Researcher: Our nanobody covers a mostly helical surface of ImmA, an M78-family zinc-dependent peptidase from Micrococcales.

The target is MHSKENPQPTRTLSLASTSLTLPRGRAYDPFEHADALGIPVYVRRLRTANGRYFREYGEILLSDRLRARDLRLTLSHELGHAELLHPDDRPKHEKQADQFAAQNLICPDELADLYGWCRDERRIVAELGVTTTLFRSFILSRAA

The starting binder is EVQLVESGGGLVQAGGSLRLSCVASGISIDIFAIAWYRQPPGNERDWVATIFGDETEYADSVKGRFTVSRDNAKNTLYLQMNSLEPEDTATYYCWDVILQIWGQGTLVTVSS

This is the structural model for those sequences.
Amino acid sequence: MHSKENPQPTRTLSLASTSLTLPRGRAYDPFEHADALGIPVYVRRLRTANGRYFREYGEILLSDRLRARDLRLTLSHELGHAELLHPDDRPKHEKQADQFAAQNLICPDELADLYGWCRDERRIVAELGVTTTLFRSFILSRAA
Amino acid sequence: EVQLVESGGGLVQAGGSLRLSCVASGISIDIFAIAWYRQPPGNERDWVATIFGDETEYADSVKGRFTVSRDNAKNTLYLQMNSLEPEDTATYYCWDVILQIWGQGTLVTVSS
């Protein structure tokens, strides 16, 4: 018995849905975000990276080695490159992509609630499902 | 109850120095991020600096003149302000980035 799996975007873009209001924090789904932006995401064998944004083709590749959490974090980072139209991965662009990911992956209200019972940074990072780098990127961006 | 209390404000001549304190209670200042803001007379609050762990960030207008430090034993954050200018005149606040709690503020006046 043969199962047919076609690599096809199922997204249908409507001009009436031009405003993207996506949830932040635990409810944030970067795959839904990529779909809303019309950015194809493929899971492929990558030898040297967890993910890559290919500006020339407008697409994102993610490593097939990644588990669910790292897929979520990596895609969120690569969406930062896509949204900011980064031509390369120089340190400035990597910092901006991390700030983009952190702003979506972390909700201020969820963090404040967590702080009410947990004051350990490592546990906070684990509960948020992010890395220390992303957490610190969120905190050290001006929160005003 | 969590509180932040600023102190150390006052009148200082241009070119002078001043050290502000932010004493925290109800939280441990060494594990979370605190920011300094300032509100010039008749204006909105402007970000000054943020400290989180060993990392700090400063507004461009104060880089090289202002330094944030902390004393964990006293649960106190400091803002060392050097080479003060009349434009630095403001009420200075500390703010807990995570809990979003403000202190009451301390007034700094820099005279010409």
């Amino acid at each position: 018995m043969h199962s047919k799996e076609n690599p096809q975007p199922t997204r249908t873009l409507s001009l009436a849905s031009t405003s993207l209001t996506l949830p932040r924090g635990r409810a944030y789904d970067p795959f839904e975000h990529a779909d809303a932006l019309g950015i194809p995401v493929y899971v492929r064998r990558l030898r040297t990276a967890n993910g890559r944004y290919f500006r020339e083709y407008g697409e994102i590749l993610l490593s097939d080695r990644l588990r669910a959490r790292d897929l979520r974090l990596t895609l969120s980072h690569e969406l930062g490159h896509a949204e900011l139209l980064h031509p390369d991965d120089r340190p400035k662009h990597e910092k901006q992509a991390d700030q983009f990911a952190a702003q979506n992956l972390i909700c201020p209200d969820e963090l404040a609630d967590l702080y009410g019972w947990c004051r350990d940074e490592r546990r906070i990072v684990a509960e948020l499902g992010v890395t220390t780098t992303l957490f610190r990127s969120f905190i050290l961006s001006r929160a005003a | 109850e969590v509180q932040l209390v600023e102190s150390g404000g006052g009148l200082v001549q241009a070119g002078g120095s001043l050290r502000l304190s932010c004493v925290a209670s109800g939280i441990s200042i060494d594990i979370f991020a605190i920011a300094w803001y300032r509100q010039p007379p008749g204006n909105e609050r402007d970000w000054v600096a943020t400290i989180f762990g060993d990392e700090t960030e400063y507004a461009d207008s104060v880089k090289g003149r202002f330094t944030v430090s902390r004393d964990n034993a006293k649960n106190t954050l400091y803002l060392q302000m050097n080479s003060l200018e009349p434009e630095d005149t403001a009420t200075y606040y500390c703010w807990d980035v995570i809990l979003q709690i403000w202190g009451q503020g301390t007034l700094v006046t820099v005279s010409s």

Modeller: Numbering is sequential along each chain. Initially, the binder's CDR1 lies against target Y115 and R119, CDR2 against F135, R136, I139 and L140, and CDR3 against L111, Y115 and I139. All structures and outcomes here are computed, with no experimental check.

Researcher: Is F32D+L99A predicted to be the better binder?

Modeller: No, it is predicted comparable. In CDR1, F32 packs against target Y115 and R119, whereas D32 keeps to Y115 and adds a hydrogen bond to it. Binder I31 also loses R119. CDR3 position 99 only grazes the target with either side chain. The new bond may offset the lost packing. The starting design remains the incumbent, our best so far.

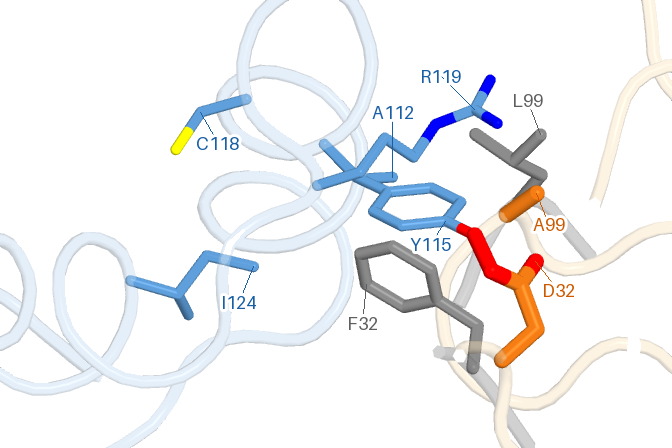
F32D+L99A near target Y115 and R119, with old side chains gray, new ones orange and target residues blue. These views use one predicted model apiece and draw its polar contacts as dashes; the text counts only contacts that most of the models share.

Researcher: Does F32H+A33I make the binder bind better?

Modeller: No, it is predicted to bind worse, with no reliable placement on the target. Histidine makes the ring beside target Y115 more polar, and isoleucine adds bulk where CDR1's A33 just brushes target I139. Either could be responsible.

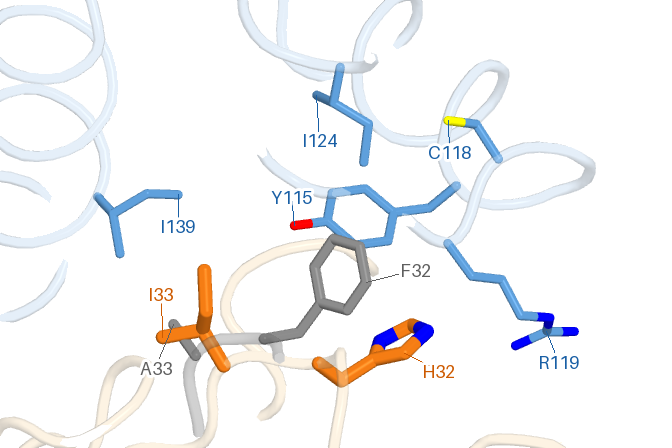
F32H+A33I with target Y115, R119 and I139.

Researcher: True or false: F52W+L99S and the incumbent bind about equally.

Modeller: False; the variant is predicted to bind far worse, and its pose is uncertain. F52 in CDR2 rests against target F135, R136 and I139, where tryptophan may be too large. Serine also removes a hydrophobic side chain near target Y115, so the blame cannot be assigned.

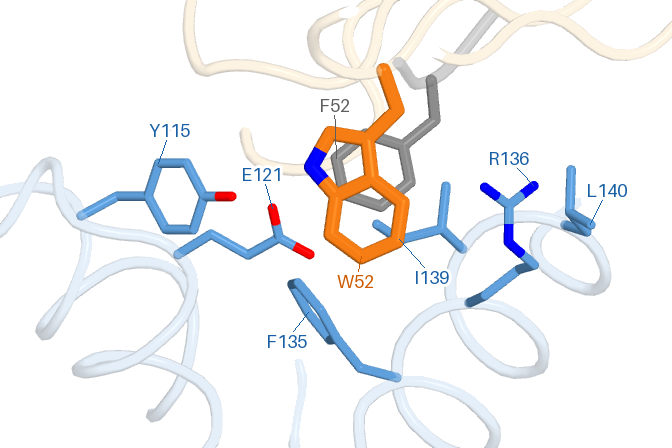
F52W with target F135, R136 and I139.

Researcher: Tell me whether I31A+I98L gains or loses affinity.

Modeller: It loses predicted affinity. Alanine gives up I31's packing on target R119. In CDR3, I98 reaches target L111, Y115 and I139, but leucine keeps only L111. The binder shifts, and its F32 trades target R119 for F135. Branching may matter at 98, though the shortened 31 could also explain the loss.

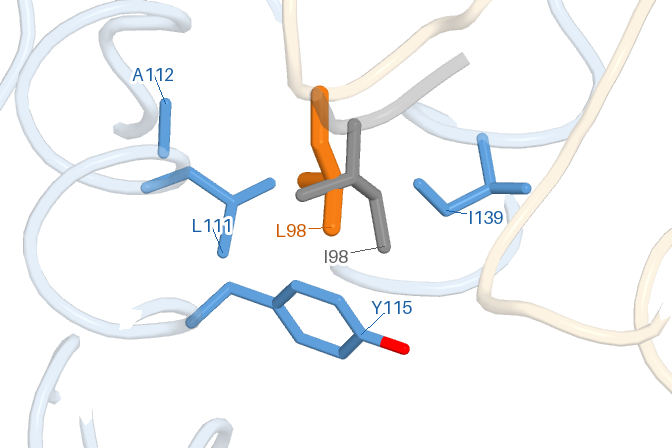
I98L with target L111, Y115 and I139.

Researcher: Should S28Q+T50E be avoided?

Modeller: Yes, predicted binding drops sharply, leaving no trustworthy pose. S28 in CDR1 has no consistent partner, while T50 in CDR2 sits at the edge of target I139 and L140. A long, charged side chain beside those hydrophobic residues is the likelier problem, though this pair does not isolate it.

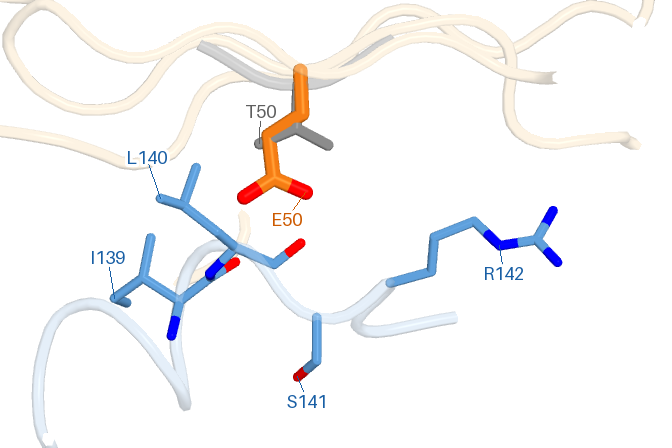
T50E near target I139 and L140, with the variant laid onto the earlier design's pose.

Researcher: Does V97D+I98L weaken or strengthen the association?

Modeller: It greatly weakens the predicted association, and no dependable pose emerges. Both original CDR3 residues pack against target I139. Aspartate would be costly to bury there, and I98L has already appeared in a weaker design, so both may contribute.

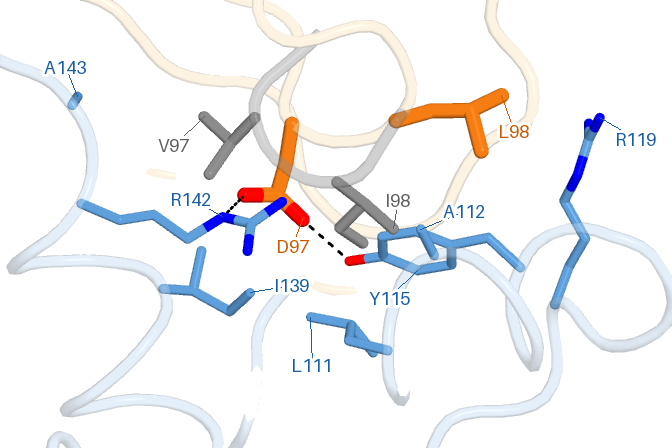
V97D+I98L with target L111, Y115 and I139.

Researcher: Is I31L+V97S predicted to improve on the incumbent?

Modeller: No, it is predicted far worse, without a convincing placement. Leucine reshapes the side chain against target R119, and serine puts a small polar group where valine meets target I139. With V97D, this suggests that 97 needs hydrophobic character, although neither mutation appears alone.

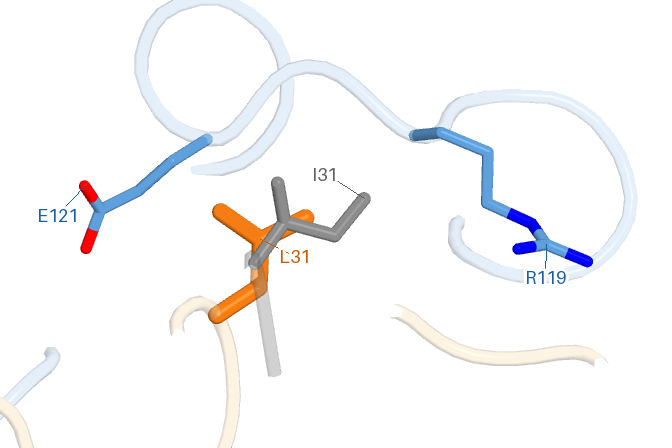
I31L with target R119 and E121.

Researcher: Does F52V make it bind better?

Modeller: Yes, predicted binding goes up greatly. Valine gives up target F135, keeps R136 and I139, and picks up L140. Its neighbours engage too: binder A33 now packs against target I139, T50 against L140, and D54 forms a salt bridge with R136. The smaller side chain probably lets the surrounding surface settle closer. This design becomes the incumbent.

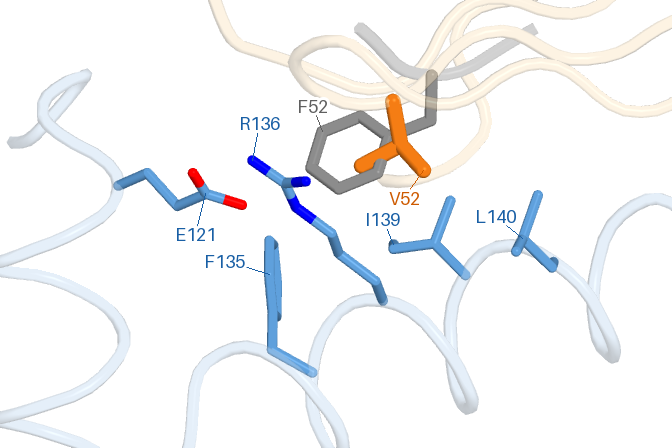
F52V with target F135, R136, I139 and L140.

Researcher: V52D+G53Y binds about as well as the incumbent: true or false?

Modeller: False; it is predicted far worse and cannot be placed reliably. Aspartate might seem to suit target R136, but it would also face I139 and L140, where valine packs. Tyrosine adds a large ring at a CDR2 glycine that only skims R136. Buried charge, crowding or loop strain could each explain it.

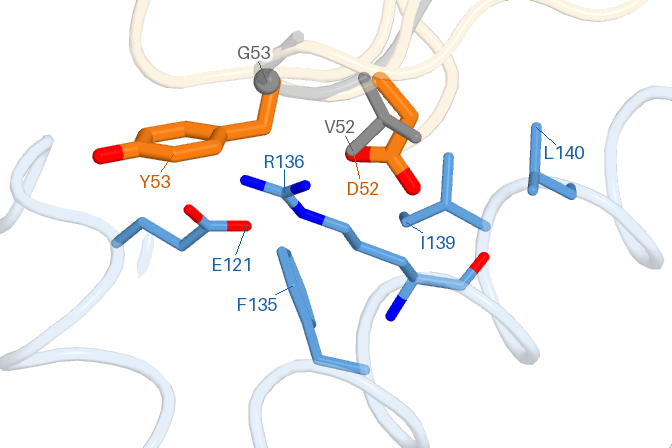
V52D+G53Y near target R136, I139 and L140, with the variant laid onto the earlier design's pose.

Researcher: Does F32I+Q100E gain or lose affinity?

Modeller: It gains predicted affinity. In the incumbent, F32 touches target Y115, R119, I124 and F135; isoleucine retains only Y115. In CDR3, Q100 hydrogen-bonds to target R142, and glutamate makes that a salt bridge while keeping the packing. The charge pairing is a plausible cause, but the mutations come together, so neither can take the credit. Both carry forward with V52 in the new incumbent.

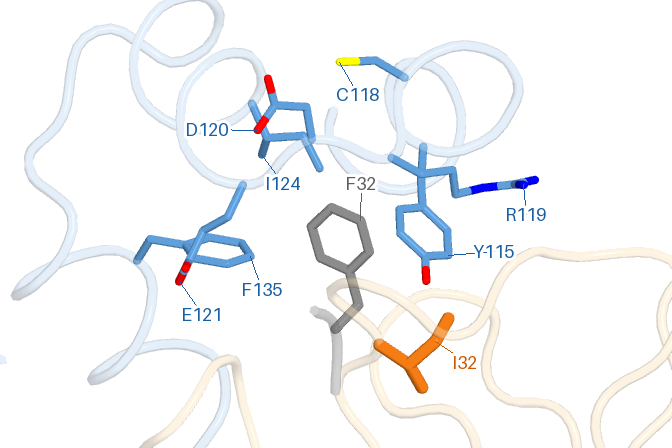
F32I with target Y115, R119, I124 and F135.

Researcher: Should V52R+D96G be avoided?

Modeller: Yes, predicted binding falls steeply, and the pose is unresolved. Arginine would bring bulk and positive charge against target R136, in place of valine's fit with I139 and L140. D96 has only glancing contact with target Y115, but glycine there could loosen CDR3.

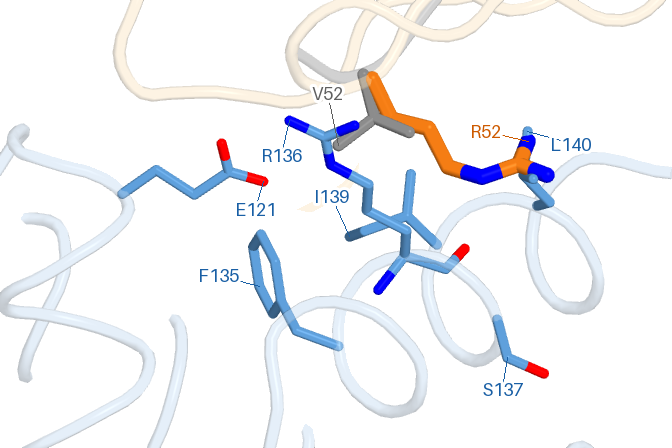
V52R near target R136, I139 and L140, with the variant laid onto the earlier design's pose.

Researcher: Does S28N weaken or strengthen the association?

Modeller: Neither, in the prediction. Serine only brushes target R119, and asparagine finds no lasting contact, so this peripheral position seems to have little to lose. The incumbent stays.

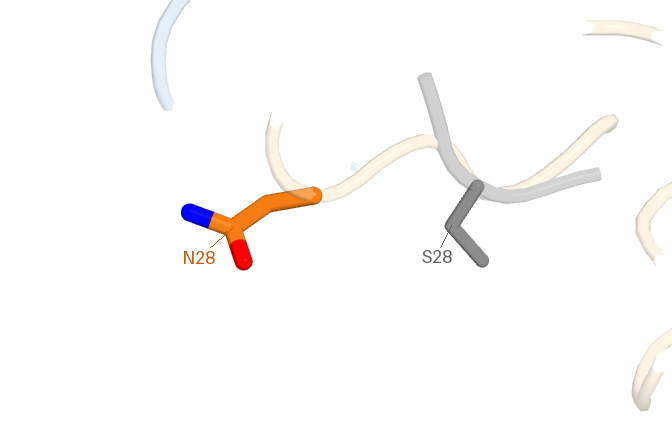
S28N, with the old binder laid onto the new pose and no target residue close enough to draw.

Researcher: Is I31Y+G53R predicted to be the better binder?

Modeller: No, it is predicted far worse. I31 now packs against target Y115, whereas tyrosine lies against R119 instead. Position 53 remains marginally in touch with target E121 and R136, and arginine gains no salt bridge. Lost Y115 packing, repulsion from R136 or loss of glycine's flexibility may matter, but the contacts do not explain so large a drop.

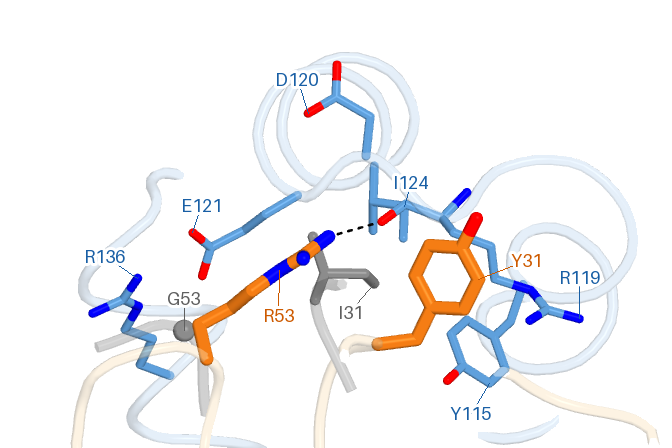
I31Y+G53R with target Y115, R119, E121 and R136.

Researcher: Does T50Q make the binder bind better?

Modeller: No, it is predicted to bind far worse. Threonine packs against target L140 and A143, while glutamine keeps only L140. Binder E57 also loses its salt bridge with target K95. The longer side chain probably disturbs a close fit, consistent with the earlier design containing T50E.

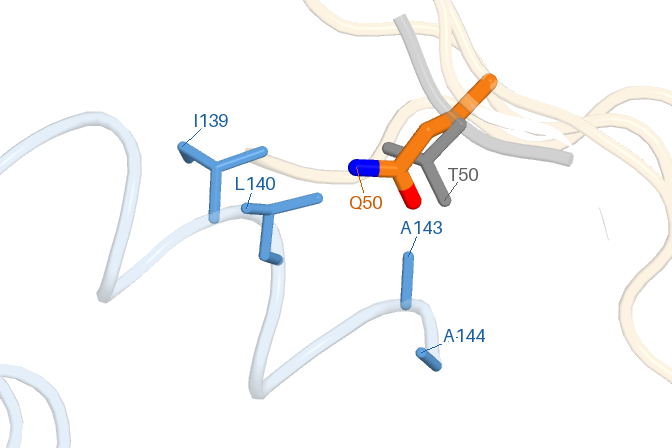
T50Q with target L140 and A143.

Researcher: True or false: S28D+L99M and the incumbent bind about equally.

Modeller: True, they are predicted about equal. Aspartate at 28 forms no stable contact, despite target R119 nearby. Methionine packs against target Y115 as L99 does, apparently a fair exchange of hydrophobic side chains. The incumbent stays.

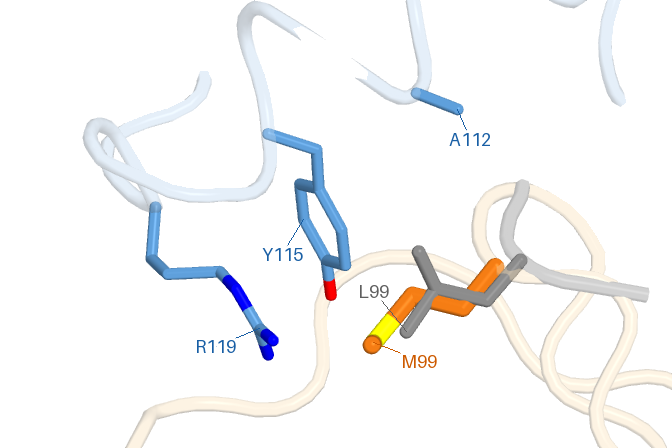
L99M with target A112, Y115 and R119.

Researcher: Which design is best overall?

Modeller: The one carrying F32I+F52V+Q100E. It is predicted to bind far better than the start, with a confidently modelled interface.

Its sequence is EVQLVESGGGLVQAGGSLRLSCVASGISIDIIAIAWYRQPPGNERDWVATIVGDETEYADSVKGRFTVSRDNAKNTLYLQMNSLEPEDTATYYCWDVILEIWGQGTLVTVSS

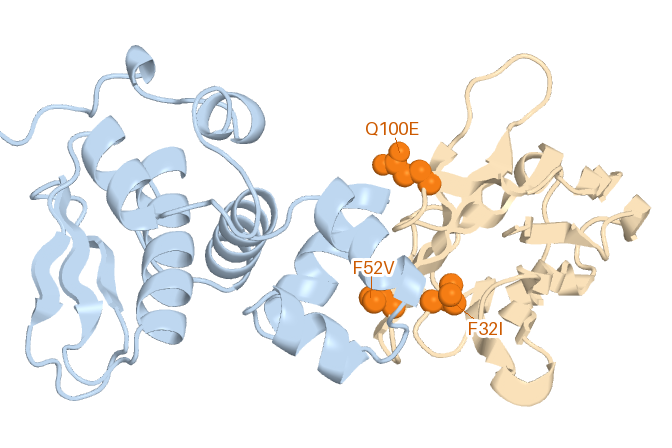
The final complex, with the target pale blue, the binder pale orange and the side chains of F32I+F52V+Q100E as orange spheres.

Researcher: What does this target want from a binder?

Modeller: The predictions favor compact side chains over target I139 and L140: binder V52 and T50, supported by A33 and V97. Binder I98 spans target L111, Y115 and I139, while I31, I32 and L99 add hydrophobic cover to Y115. Framework W47 packs against target A143 and A144, and Y37 hydrogen-bonds to the A143 backbone.

Around that core, they favor acidic residues facing the target's positive charges: binder D54 and E55 with R136, E57 with K95, and E100 with R142. Positions 28 and 99 look more forgiving.

They argue against a longer side chain at 50 and phenylalanine at 52. On the less certain evidence of paired mutations, also avoid tryptophan or charge at 52, polar residues at 97, leucine at 98, and bulky replacements for G53.